User: Which surface does this 65-residue minibinder cover on its target, a bacterial BolA family transcriptional regulator?

Target: MSIRVEMEQRLNAAFAPTELEVVDDSNSHIGHAGHDGSGESHFNVRIRSAAFKGKSRVQQHRAVHQALGDIVPRIHALALDIGCV

Starting binder: RMELKMRFLSDEQIEAFMNAKSKEELLRLIRKILWNNRDDLGMTEEEVKEDSEWIADAFWAAQQD

Structure prediction before any mutation:
Amino acid sequence: MSIRVEMEQRLNAAFAPTELEVVDDSNSHIGHAGHDGSGESHFNVRIRSAAFKGKSRVQQHRAVHQALGDIVPRIHALALDIGCV
Amino acid sequence: RMELKMRFLSDEQIEAFMNAKSKEELLRLIRKILWNNRDDLGMTEEEVKEDSEWIADAFWAAQQD
């Protein structure tokens, strides 16, 4: 199972988001000296959920990191774009 | 070793975190940023203290490999 699919499954289960996009951005780093051509190493996540209402921006990030859990140490880079509805 | 990005932190602030020489220094840098921006972040004083520790733990782990 790919890391992208694992991330989608955990985020869907935790937040039931109205918008969820998980992008493996490893290919756009070809000039970045990464030679892994097919590595699942750089992820951009866009997520929107009513579950984030009432949480500060820091608490929203904390909740997402907790939901991703042990995926986080398995990747090289993580960028989050989090919002409510 | 690991790259973490959070929308409320600039790349320069993240670089400073990765260069911190101790967890206490890292925590101090993070608390200063959260306190200075607490209105924009929607945080109470208690939240600044608690969430700064979480952020410090995250970046300290990323620094240690």

Expert: It covers a target helix, from Arg57 to His65, and the neighbouring strand, from Ala77 to Leu80. All structures here are models, and the binding effects estimated from them have not been tested experimentally. Each round makes a change to the reference, the best binder so far.

User: Binder Met6 rests against target His61. What does Met6 to Ser do?

Expert: Predicted affinity falls sharply. No reliable bound arrangement emerges, perhaps because small, polar serine cannot cover the histidine ring.

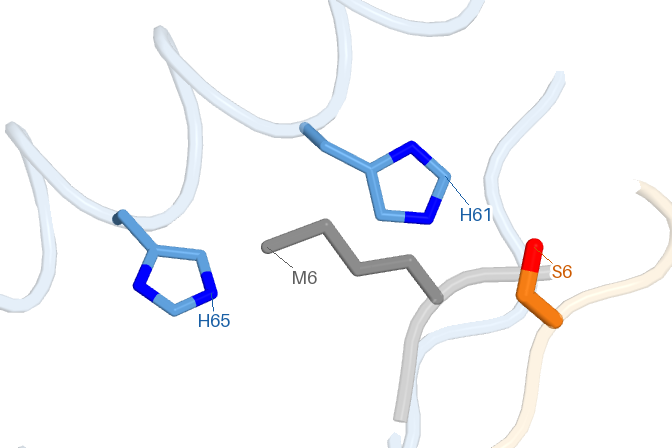
Met6 to Ser overlaid on the reference pose near target His61 and His65, with the old side chain gray, the new one orange and target residues blue. In every panel, a dashed line is a polar contact in that particular model; the text follows the consensus of the predictions, so the two can differ.

User: In the binder's third helix, Trp54 lies against target His61, Arg62 and His65. What about Trp54 to Gln?

Expert: This is expected to be a much weaker binder. Its placement is uncertain, and glutamine probably cannot replace the broad aromatic face.

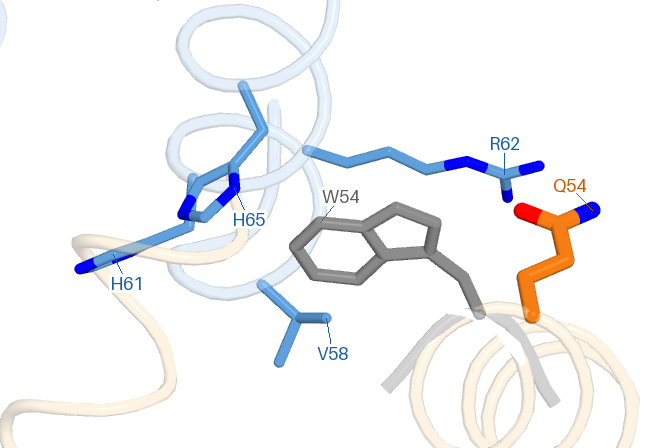
Trp54 to Gln overlaid on the reference pose, with target Val58, His61, Arg62 and His65.

User: Binder loop residue Arg7 touches target Leu80, forms a salt bridge with Asp81 and sits near Arg48. How does Arg7 to Gly fare?

Expert: Predicted affinity increases greatly, and this becomes the reference. The Gly7 backbone hydrogen-bonds to target His61. That bond, a more pliable loop and less repulsion from Arg48 may together outweigh the lost salt bridge.

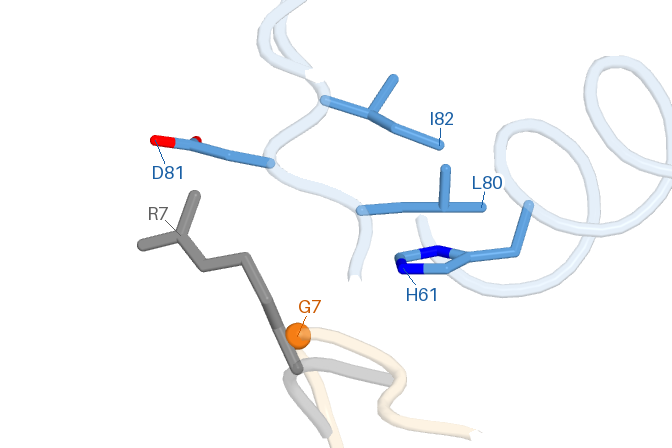
Arg7 to Gly, with target His61, Leu80, Asp81 and Ile82.

User: And Met2 to Leu, where the binder meets target Val72, Ile75 and His76?

Expert: The modelled interface deteriorates. Leucine touches target Ile75, His76 and Ala77 but misses Val72, suggesting that methionine's reach matters.

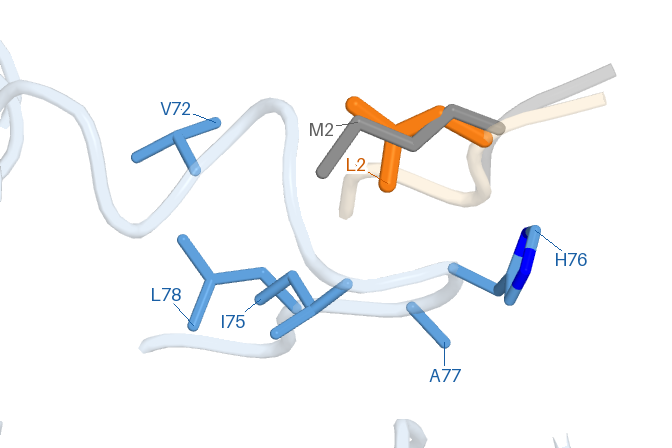
Met2 to Leu, with target Val72, Ile75, His76 and Ala77.

User: The binder's terminal Asp65 has no lasting target contact. What follows from Asp65 to Gln?

Expert: Predicted affinity rises, so the change is kept. Gln65 hydrogen-bonds to the backbone of target Ile75, and binder Leu4 now meets target Leu78. The amide can donate a hydrogen bond where aspartate cannot, which may explain the gain.

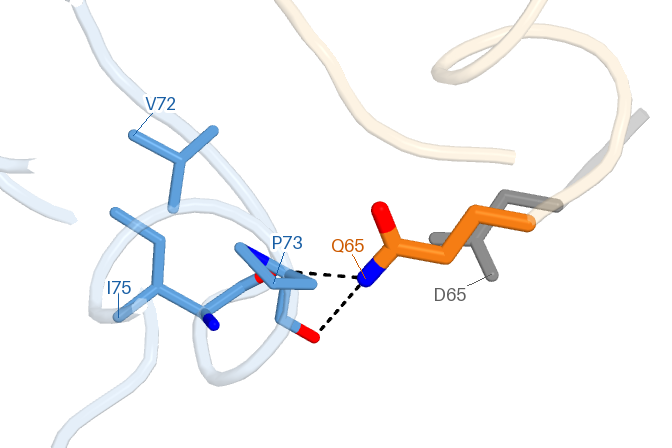
Asp65 to Gln, with target Val72, Pro73 and Ile75.

User: Back at the binder methionine beside target His61, what about Met6 to Thr?

Expert: The variant is far inferior by the score. As with serine, the complex cannot be modelled with confidence, so a short polar group seems a poor substitute.

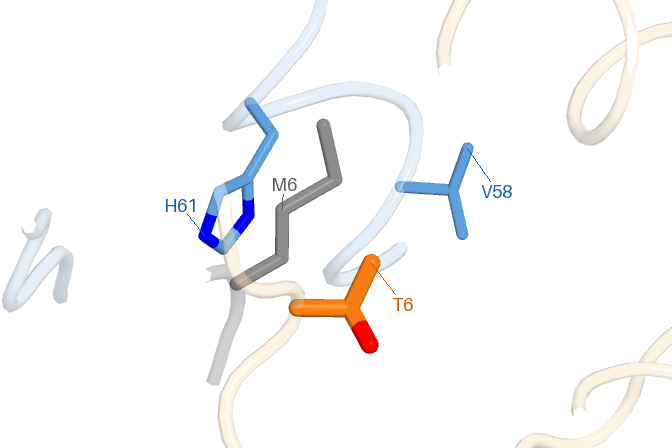
Met6 to Thr, with target Val58 and His61.

User: Binder Arg1 makes a backbone hydrogen bond to target His76. Does Arg1 to Leu matter?

Expert: Predicted affinity is essentially unchanged, and Arg1 stays. The bond persists, presumably needing no particular side chain, though binder Leu4 loses touch with target Leu78.

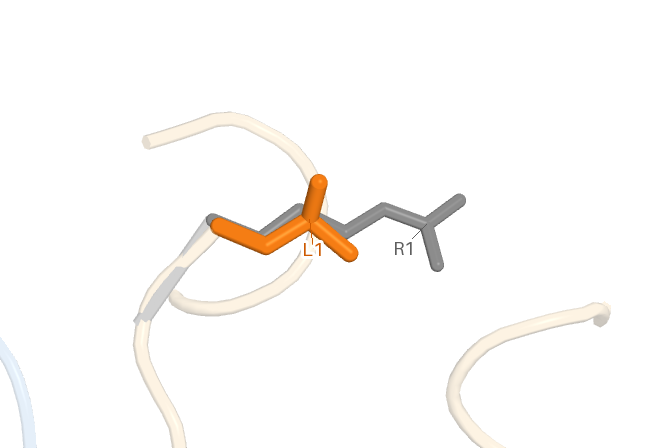
Arg1 to Leu, with no target residue near enough to draw.

User: Leu41, in the binder's second helix, leans on target Arg57. What does Leu41 to Phe give?

Expert: A weaker binder is expected. The ring only grazes target Ser56, Arg57 and Val58, and may be too bulky to settle where leucine does.

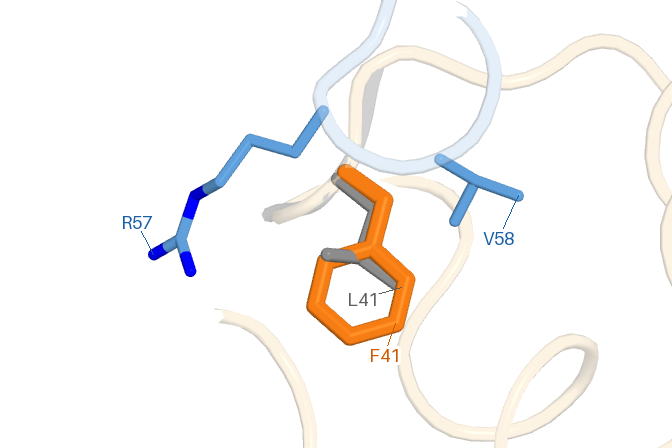
Leu41 to Phe, with target Arg57 and Val58.

User: Ile55, in the binder's third helix, contacts target Val58. How about Ile55 to Leu?

Expert: The modelled interface improves greatly, giving a new reference. Leu55 itself has no persistent target contact, but binder Met2 now reaches target Leu78, binder Leu41 meets target Val58, and binder Gln65 rests on target Pro73. The different branching may let the whole binder seat better.

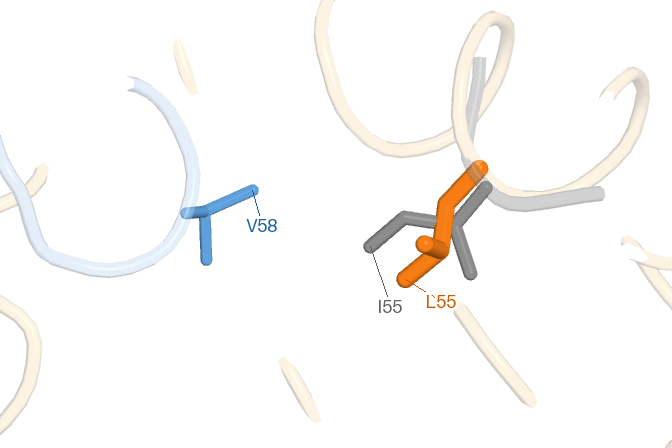
Ile55 to Leu, with target Val58.

User: Binder Met6 still lies against target His61. What happens with Met6 to Leu?

Expert: Predicted affinity holds about level, and Met6 is retained. Leucine touches target His61 and Leu80. Set beside serine and threonine, this suggests that a sizeable hydrophobic side chain is what counts.

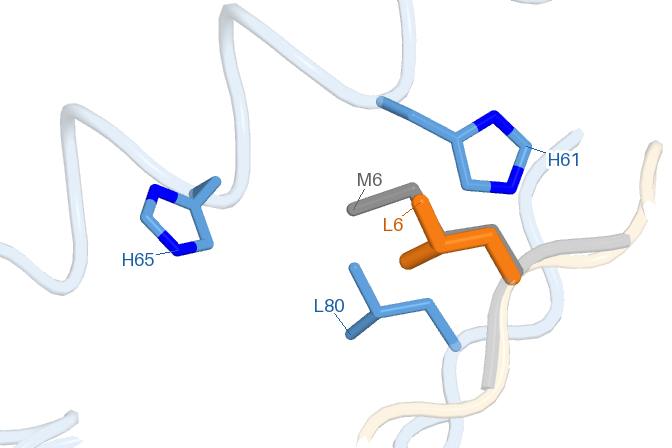
Met6 to Leu, with target His61, His65 and Leu80.

User: In the same binder loop, Phe8 covers target Val58 and His61. And Phe8 to Leu?

Expert: Predicted affinity decreases steeply. The binder has no dependable placement, so hydrophobicity alone seems insufficient without the large, flat ring.

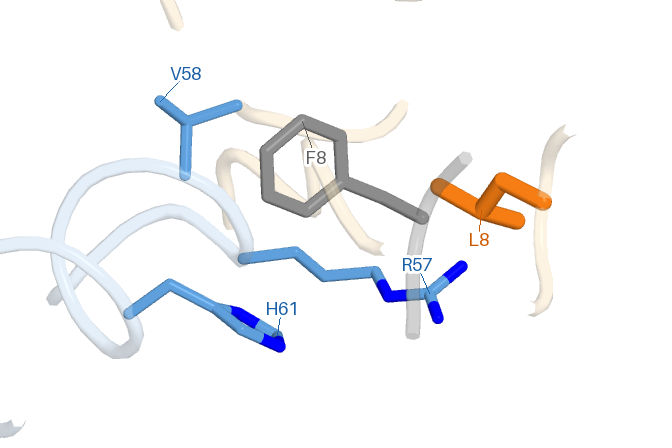
Phe8 to Leu overlaid on the reference pose, with target Arg57, Val58 and His61.

User: What of Trp54 to Asp, where the binder spans target His61, Arg62 and His65?

Expert: By the score, it is far inferior. No convincing complex forms in the model. Any attraction to Arg62 apparently cannot make up for losing the ring, which glutamine also lacks.

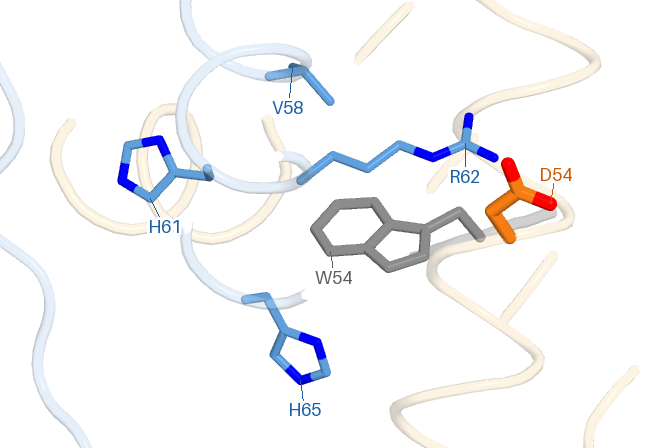
Trp54 to Asp overlaid on the reference pose, with target Val58, His61, Arg62 and His65.

User: Binder strand residue Glu3 pairs its backbone with target His76 and Leu78 and touches Ala77. What does Glu3 to Phe do?

Expert: Predicted affinity falls. Those contacts survive, but binder Met2 leaves target Ala77 and Leu78, binder Leu4 trades target Leu78 for His65, and binder Leu55 meets target Val58. The ring may disturb how the strand sits.

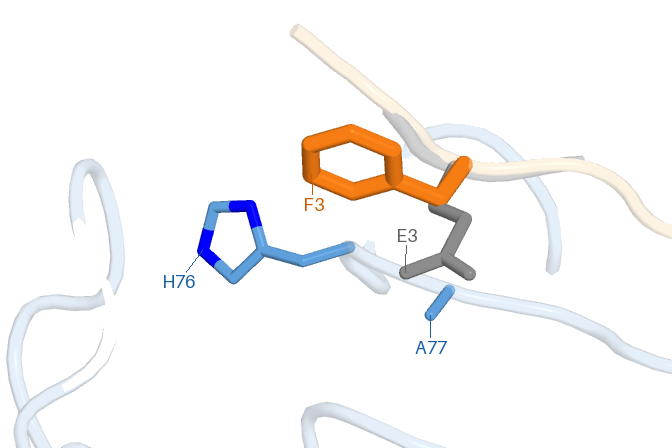
Glu3 to Phe, with target His76 and Ala77.

User: Binder Lys5 continues that pairing with target Leu78 and Leu80, and lies over Ala79. How does Lys5 to Asn compare?

Expert: The modelled interface deteriorates badly. The local contacts remain, yet binder Met2 and Leu4 lose target Leu78, and binder Leu55 replaces Leu41 against target Val58. Asparagine's lower preference for strands might contribute.

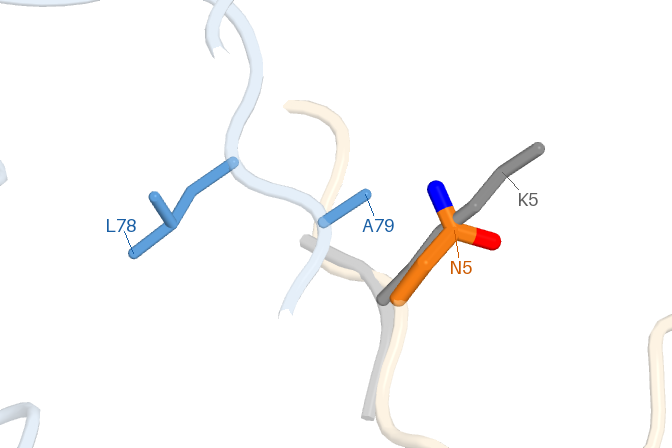
Lys5 to Asn, with target Leu78 and Ala79.

User: And Lys5 to Met, at that same position over target Ala79?

Expert: It too is expected to be a far weaker binder. The pairing and Ala79 contact hold, and binder Leu55 gains target Val58, so the contacts do not explain the drop. Both replacements remove a positive charge, a possible common cause.

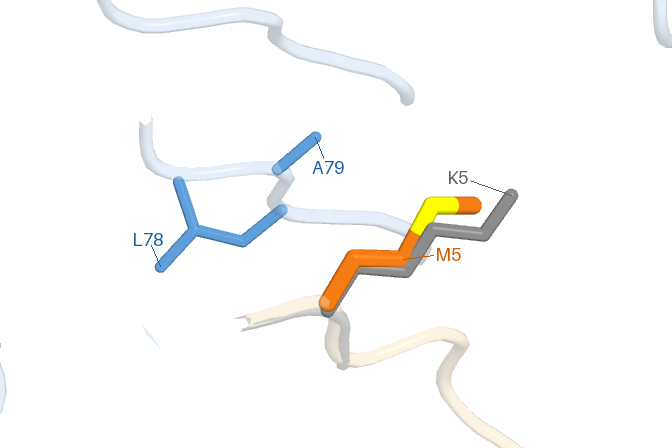
Lys5 to Met, with target Leu78 and Ala79.

User: Binder loop residue Gly42 just brushes target Ser56. What about Gly42 to Tyr?

Expert: Predicted affinity decreases. Tyrosine also only skims Ser56, while binder Leu41 loses target Val58 and binder Trp54 loses target His61. The loop may need glycine's backbone freedom.

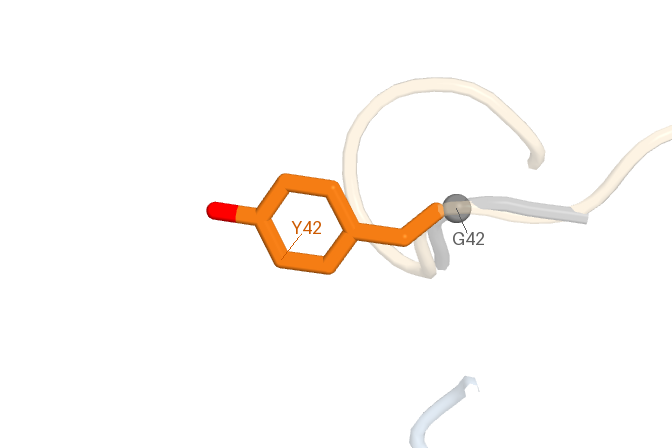
Gly42 to Tyr, with no target residue near enough to draw.

User: Which design comes out best, and what does this target want from a binder?

Expert: The best combines Arg7 to Gly, Asp65 to Gln and Ile55 to Leu, and its predicted affinity is far above that of the starting binder.

Final binder: RMELKMGFLSDEQIEAFMNAKSKEELLRLIRKILWNNRDDLGMTEEEVKEDSEWLADAFWAAQQQ

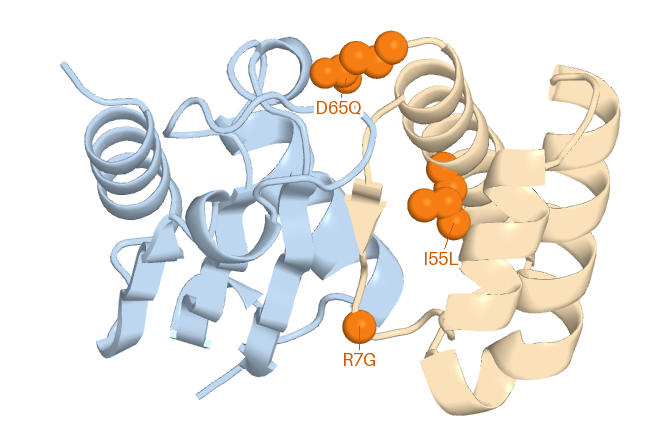
The final complex, with the target pale blue, the binder pale orange and side chains that differ from the start as orange spheres.

The predictions favor a binder that pairs with the target strand through the backbone of Glu3 and Lys5 and covers the target helix with large nonpolar groups. On the binder, that means aromatic Phe8 and Trp54, methionine or leucine at position 6, and Leu41 beside target Arg57 and Val58. Binder Asp51 adds a salt bridge to target Arg62, though no round tests it.

They also favor the binder's long Met2, lysine at position 5, glycine at 7 and 42, leucine at 55, and a glutamine at 65 that can hydrogen-bond to the target backbone. They argue against short polar residues at binder position 6, removing the rings at 8 or 54, asparagine or methionine at 5, and adding aromatic bulk at 3, 41 or 42.